Side-chain swaps in a minibinder against a plant aldehyde reductase

An exposed strand edge poses a double chemical problem: its backbone needs hydrogen-bond partners, while the mix of greasy and polar side chains around it needs a matching surface. Here that edge belongs to a chloroplastic-like NADPH-dependent aldehyde reductase 1 from flowering plants, possibly a single domain of it, and its partner is a 63-residue minibinder. All structures and effects on binding are a prediction model's presumably reasonable guesses, not measurements.

Target sequence: CFGNRHALKHMKEGSAIINTTSVTAYKGHLQLLDYASTKGAIVSFTRALALQLASKGIRVNGVAPGPIWTPLIPASFDNEDIESFGNDVLMKRAGQPIEVAPSYVFLACNHCSSYFTGQILHPNGGTLVNG

Starting binder: LLTIIIPPSDDIYMPVIEQDEDGTTVTVTVYRTDKNGRRSVFRYTVPDSEDEDSTVEIPPADQ

This is the structural model for those sequences.
């Protein structure tokens, strides 16, 4: 549930909304259900908000990254998890935060993405998706 | 679910999202660069939970 309804009431034309998961929380455990549930939630929520806010000139998009390696949590990974992290995508590696950041820059920039709403960018190293 | 709200602006916004060391929170750092290259930095810490939605609203540019 969207927990900040005050933000919706005060948003102005030209605002942009970017929905995303916690892109840094992927663990090497095979708990892929969390990723599937998060991806579905981003798509559904983004489309619903985009429909509600289009008439106000507010674009609503999302970012659904693939596996992203961050140096901030290496103590929580064991060696087996680290070695396998990102091997399932076409590029055979996890991405870095700097490889995801351009998706946010693009969606935040009205000049760049003025015709984007209801859409999800997938900086995911080659996991094929619909949506 | 993390939602980032960008106000109307010609400035360049670069959100960077990183999980904190303890794995229970996420830090969102947003760099805003104006036409003159002046940079503002906004930093927010929010829970890293799929059970809770978090919203980070970037303040309007001061012009």
């Amino acid at each position: 549930c969207f927990g900040n309804r005050h933000a919706l009431k005060h948003m102005k034309e030209g605002s942009a909304i970017i929905n995303t998961t916690s892109v840094t929380a992927y663990k090497g455990h095979l708990q892929l259900l969390d990723y599937a549930s998060t991806k579905g939630a981003i798509v559904s929520f983004t489309r619903a908000l985009a429909l509600q806010l289009a008439s106000k000139g507010i674009r609503v998009n999302g970012v659904a990254p693939g596996p992203i390696w961050t140096p901030l949590i290496p103590a929580s990974f064991d060696n087996e998890d680290i070695e396998s992290f990102g091997n399932d995508v076409l590029m055979k590696r996890a991405g870095q935060p700097i490889e995801v950041a351009p998706s946010y820059v693009f969606l935040a920039c009205n000049h760049c993405s003025s015709y984007f709403t209801g859409q999800i960018l997938h900086p995911n190293g080659g996991t094929l998706v619909n949506g | 679910l993390l939602t980032i709200i960008i106000p109307p602006s010609d400035d360049i916004y670069m959100p960077v999202i990183e999980q904190d060391e303890d794995g229970t929170t996420v830090t969102v750092t947003v760099y805003r660069t104006d036409k003159n290259g002046r940079r503002s930095v906004f930093r927010y810490t929010v829970p890293d939970s799929e059970d809770e939605d978090s919203t980070v609203e970037i303040p309007p540019a001061d012009q």

The binder's first strand pairs with that edge, with binder Leu2, Ile4 and Ile6 forming backbone hydrogen bonds to target Thr20, Ile18 and Ala16. Its second strand lies against the target helix bearing Tyr104 and Val105. Each mutant is made from and compared with the reference, the best design so far.

The predicted interaction between the target and the Gln19Leu, Asp20Ile mutant suffers greatly. In the reference, binder Gln19 on the second strand rests against target Thr24, and binder Asp20 in the following loop grazes target Leu72. The mutant cannot be placed reliably, so no contacts explain the loss, and neither hydrophobic swap can be blamed alone.

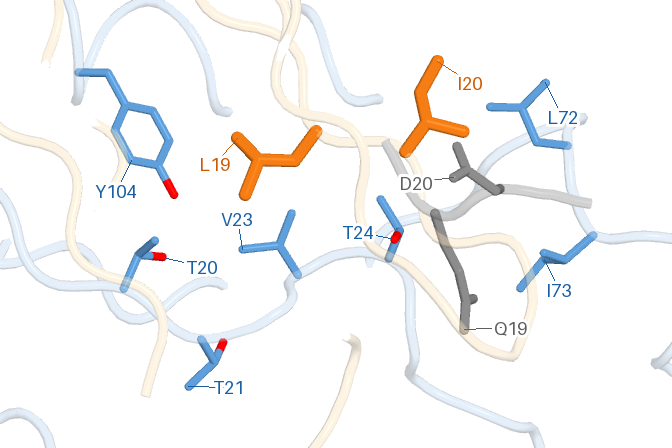
Gln19Leu and Asp20Ile laid onto the earlier design's pose, with old side chains gray, new ones orange, and target residues, including Val23, Thr24 and Leu72, blue. Here and below, any dashes link polar atoms that lie close in one sampled model; the text goes by what most predictions agree on, which may be fewer bonds.

The Gln19Pro mutant's predicted affinity is higher than that of the reference. Where glutamine meets target Thr24, proline nestles among target Val23, Tyr26, Thr70 and Leu72, and binder Asp48 gains a hydrogen bond to the backbone of target Val23. The compact, nonpolar ring probably suits this hollow. This mutant becomes the reference.

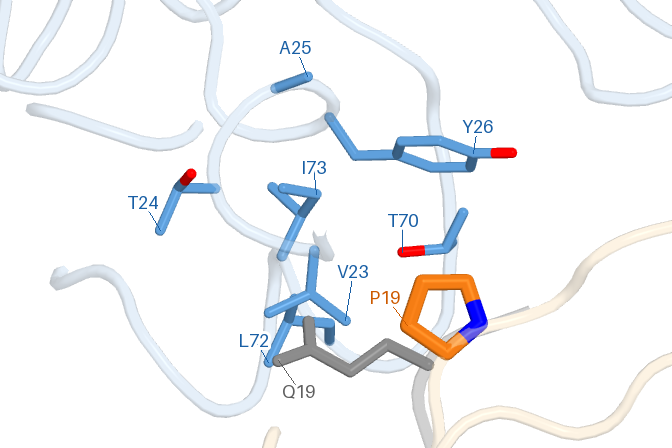
Gln19Pro with target Val23, Thr24, Tyr26, Thr70 and Leu72.

Thr3Ile with Met14Val seems to diminish computed affinity. On the first strand, binder Thr3 touches target Phe2 and hydrogen-bonds to target Asn19, whereas isoleucine, lacking a hydroxyl, leans on target Phe45. On the second strand, valine meets target Val105 just as methionine does. The lost hydrogen bond is a plausible cause, though the two swaps are not separated.

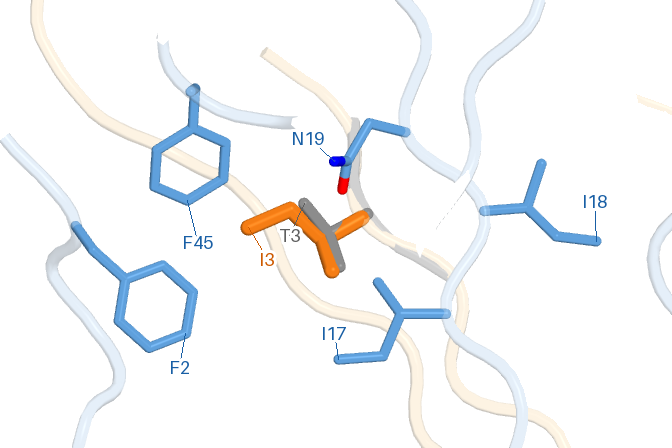
Thr3Ile with target Phe2, Asn19 and Phe45.

Carrying Pro15Ile, the binder is greatly impaired in predicted binding. Either side chain at this second-strand position touches target Tyr104, but with isoleucine, binder Met14 shifts from target Val105 to Ile98, binder Leu1 leaves target Ile42, and binder Asp10 loses its hydrogen bond to target His111. Such scattered changes suggest that proline, which restricts its own backbone, helps seat the binder.

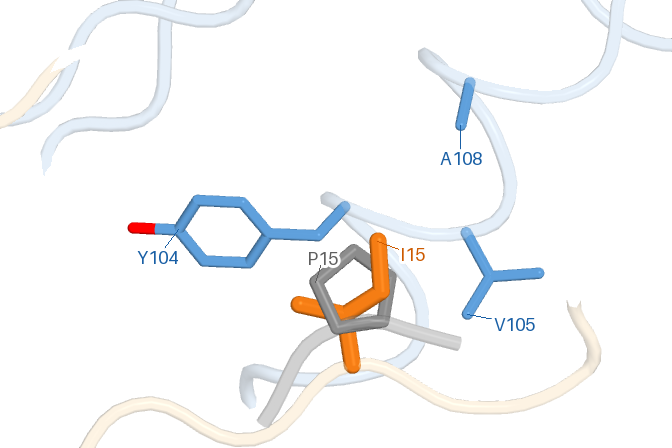
Pro15Ile with target Tyr104, Val105 and Ala108.

Ile6Met with Glu57Leu is expected to weaken binding. Binder Met6 keeps the backbone hydrogen bond to target Ala16 and the contact with target Ala108, but loses isoleucine's packing against Ala16. On the fifth strand, binder Leu57 settles against target His10, which glutamate only skims. Contacts with target Ile42 and His111 disappear while others form, so the cost is hard to assign to either swap.

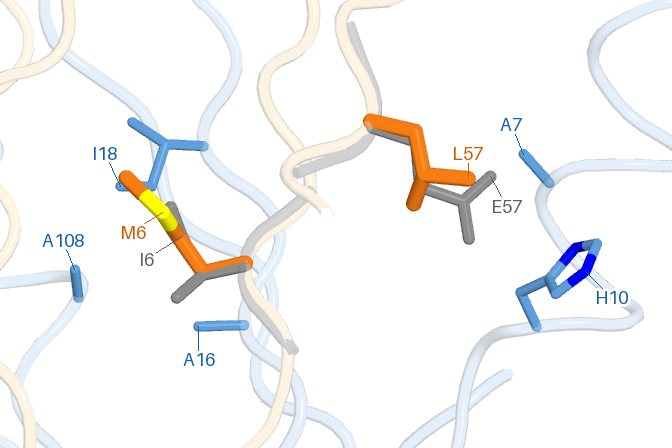
Ile6Met and Glu57Leu with target Ala7, His10, Ala16 and Ala108.

The modelled interaction between the target and the Pro19Met mutant suffers. Of proline's target neighbours, methionine retains only Leu72, and binder Asp48 loses its hold on target Val23. A longer, flexible chain apparently fits this spot less well than the ring does.

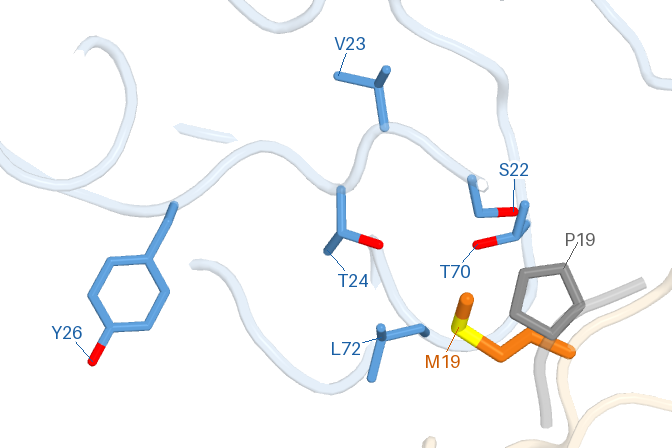
Pro19Met with target Val23, Tyr26, Thr70 and Leu72.

With Leu1Arg and Tyr13Glu, predicted affinity is far lower than that of the reference. Binder Leu1 lies against the helical target residues Ile42 and Phe45, while binder Tyr13 on the second strand brushes target Val105 and Ala108. Placing charges beside these nonpolar patches could be costly, but the mutant has no dependable pose in which to check that idea.

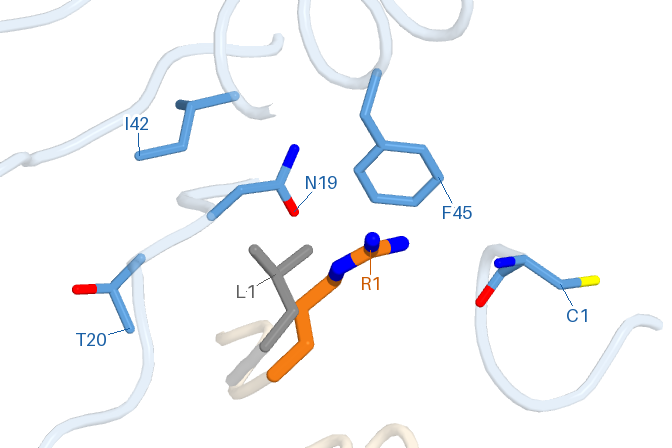
Leu1Arg with target Asn19, Ile42 and Phe45.

Pro15Ile with Glu57Tyr seems to diminish computed affinity sharply. Binder Ile15 still meets target Tyr104, and binder Tyr57 rests on target Ala7, which glutamate hardly reaches. However, binder Ile6, Pro8 and Asp10 lose contacts with target Ala16, Lys12 and His111, respectively. Since Pro15Ile alone brings a large predicted loss, it is the likely cause, and tyrosine does not rescue it.

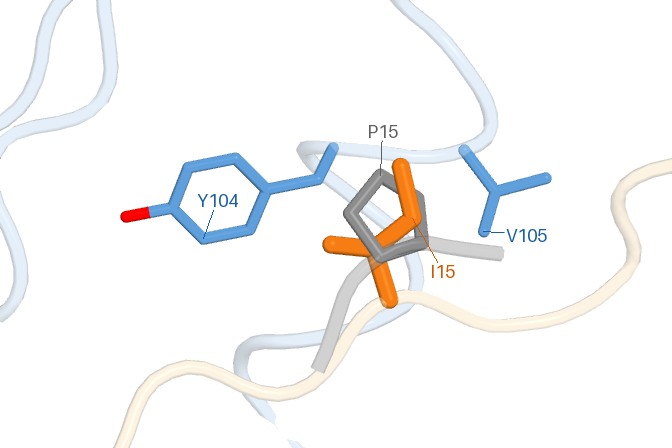
Pro15Ile with target Tyr104 and Val105.

Carrying Leu1Met and Met14Glu, the binder is improved in predicted binding. Binder Met1 keeps leucine's contacts with target Ile42 and Phe45 and also reaches target Asn19, perhaps because it is longer and unbranched. Binder Glu14 still touches target Val105, presumably through its methylene groups, and binder Pro15 now joins it there. The credit belongs to the pair, and both swaps enter the reference.

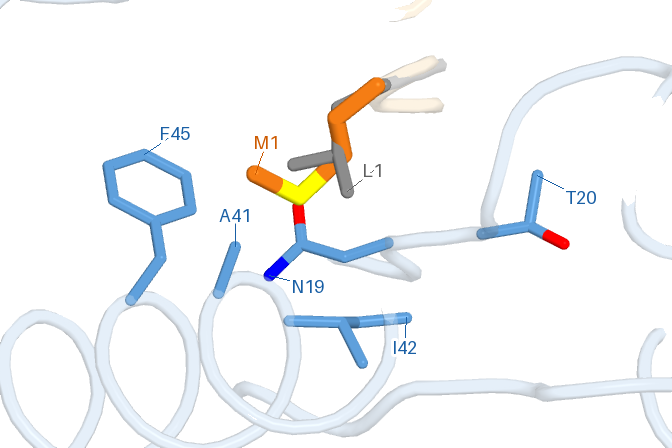
Leu1Met with target Asn19, Ile42 and Phe45.

In this new background, Pro15Ile is expected to weaken binding greatly. Proline touches target Tyr104 and Val105, whereas isoleucine keeps only Tyr104, and binder Glu50 comes close to the like charge of target Asp34. Hydrophobicity alone appears to be no substitute for proline's shape.

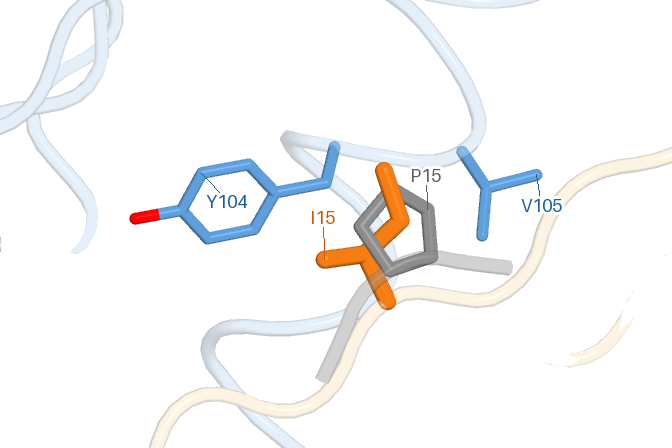
Pro15Ile with target Tyr104 and Val105.

The predicted interaction between the target and the Asp48Leu mutant suffers. From a binder loop, Asp48 touches target Ser22 and hydrogen-bonds to the backbone of target Val23. Leucine lies against target Val23 and Lys27 but cannot make that bond, and binder Pro19 loses contact with Val23. The new greasy contacts seem a poor trade for a polar anchor.

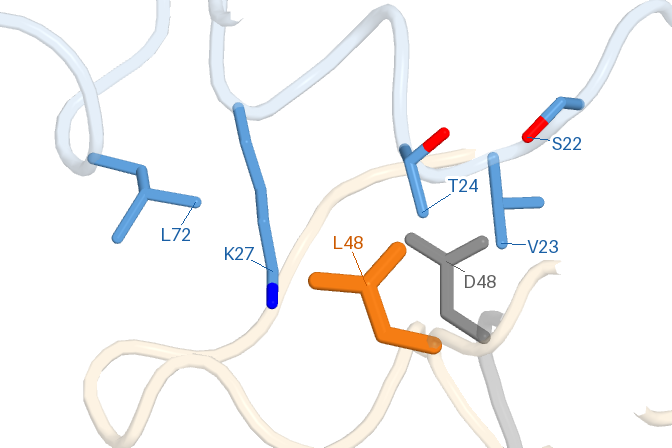
Asp48Leu with target Ser22, Val23 and Lys27.

The Asp10Ser mutant's computed affinity is lower than that of the reference. Binder Asp10, in the loop after the first strand, only grazes target His111 in this reference, and the shorter serine finds no lasting partner. Binder Asp48 also slips off target Ser22. These small changes explain the result only in part.

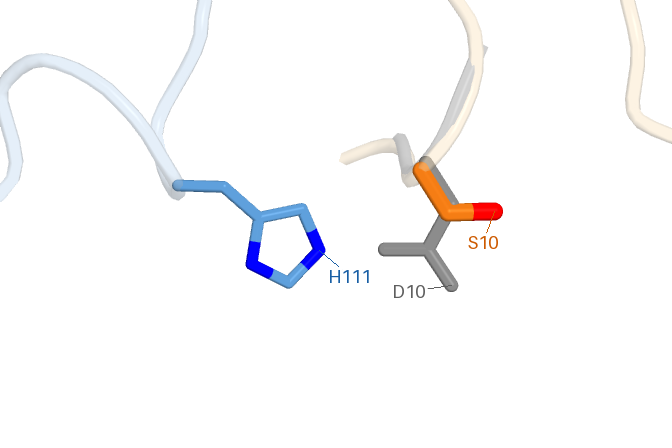
Asp10Ser with target His111.

Thr55Val seems to leave predicted affinity essentially intact. Binder Thr55 on the fifth strand hydrogen-bonds to target Asn4, while the similarly sized valine makes no persistent target contact. A hydrogen bond can be worth little when water serves as an equally good partner, which may be the case here. The reference keeps threonine.

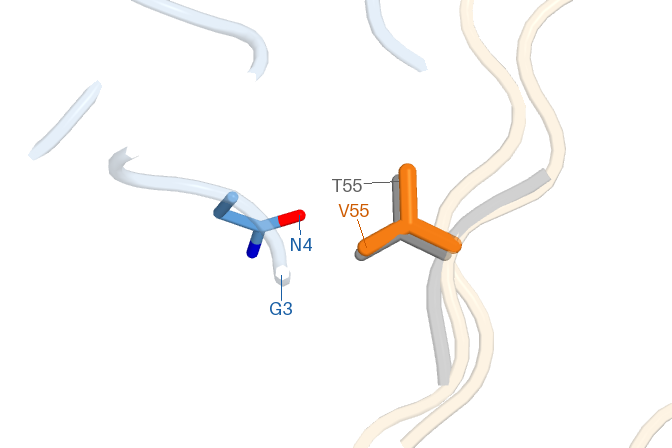
Thr55Val with target Gly3 and Asn4.

Carrying Thr3Arg, the binder is severely impaired in modelled binding. Arginine hydrogen-bonds to target Asn19 as threonine does and adds contact with target Ile17, so the contacts do not explain the loss. Taken with the earlier mutant containing Thr3Ile, this suggests that the position prefers a side chain both small and polar.

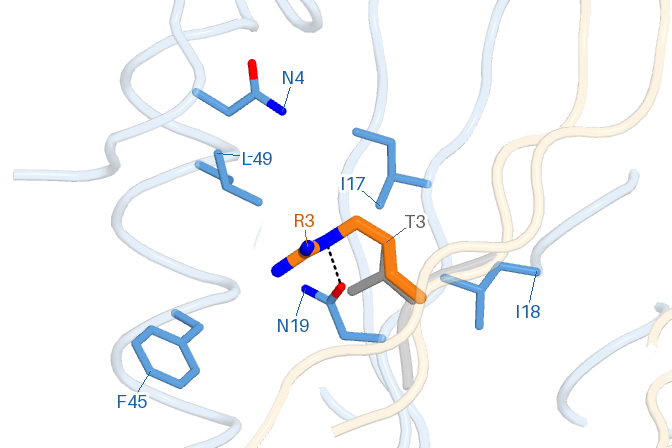
Thr3Arg with target Ile17, Asn19 and Phe45.

Leu2Ile with Asp20Asn is expected to improve binding. Locally little changes: binder Ile2 keeps the backbone hydrogen bond and packing with target Thr20, and binder Asn20, like aspartate, only skims target Leu72. Farther off, binder Asp53 gains a hydrogen bond to the backbone of target Cys1, and binder Thr55 meets target Phe2. Beta-branched isoleucine may steady the first strand, but neither swap is tested alone. Both enter the reference.

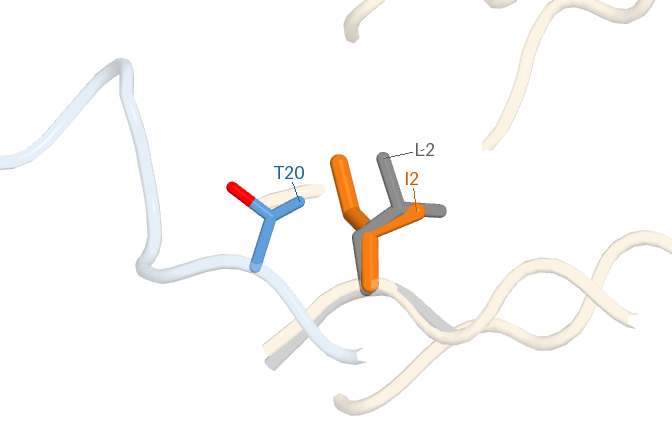
Leu2Ile with target Thr20.

The predicted interaction between the target and the Pro19Ile, Gly23Met mutant suffers greatly. Binder Ile19 holds on to target Val23 but gives up target Thr70 and Leu72. Binder Met23, in a loop, engages target Lys27 and Leu72, which glycine scarcely reaches, while binder Thr3, Pro15 and Ile17 lose packing. Removing the proline is a likely contributor, given Pro19Met, though replacing a flexible glycine may add to the cost.

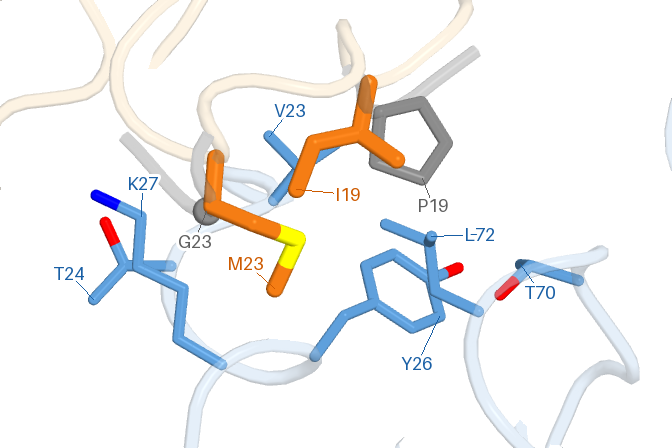
Pro19Ile and Gly23Met with target Val23, Lys27, Thr70 and Leu72.

With Ile5Arg and Glu57Lys, computed affinity is far lower than that of the reference. Binder Arg5 on the first strand touches target Met11 as isoleucine does, and position 57 remains at the fringe of target Ala7. Elsewhere, binder Thr3 parts from target Phe2, and binder Asp53 from target Cys1. A charge beside the nonpolar methionine may be unwelcome, but the two swaps cannot be told apart.

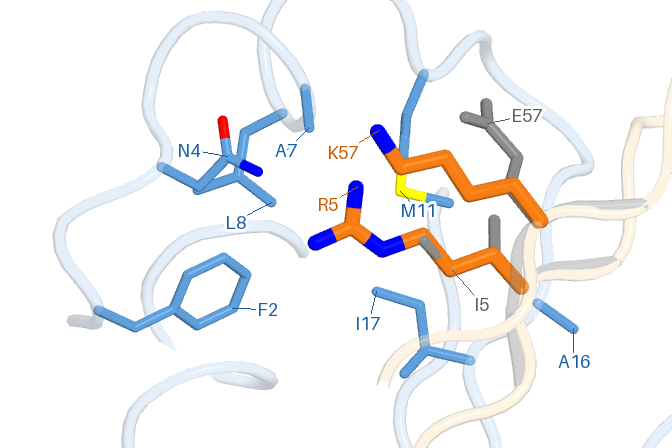
Ile5Arg and Glu57Lys with target Phe2, Ala7 and Met11.

The best design overall carries Leu1Met, Leu2Ile, Met14Glu, Gln19Pro and Asp20Asn. It is predicted to bind far better than the start, through a confidently modelled interface.

Final binder: MITIIIPPSDDIYEPVIEPNEDGTTVTVTVYRTDKNGRRSVFRYTVPDSEDEDSTVEIPPADQ

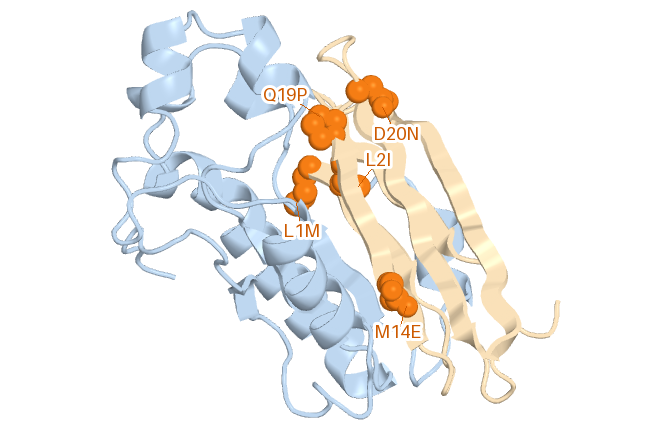
The whole final complex, with the target pale blue, the binder pale orange, and side chains that differ from the start as orange spheres.

The predictions favor a binder whose first strand pairs with target Ala16, Ile18 and Thr20 through the backbone of positions 6, 4 and 2, all isoleucine in the best design. Along that strand they favor a nonpolar residue such as methionine at position 1 against target Ile42 and Phe45, a small polar threonine at 3 for target Asn19, and probably a hydrophobic residue at 5 beside target Met11. The clearest preferences, each backed by single swaps, are for that threonine, proline at 15 against target Tyr104 and Val105, proline at 19 among target Val23, Thr70 and Leu72, aspartate at 48 for the target backbone around Val23, and aspartate at 10 near target His111. Binder position 14 accommodates glutamate, position 20 asparagine, and position 55 can spare its hydroxyl.

The predictions disfavor replacing either proline with a larger hydrophobic residue, removing either of those aspartates, and placing arginine on the first strand, although at positions 1 and 5 that evidence comes only from paired swaps.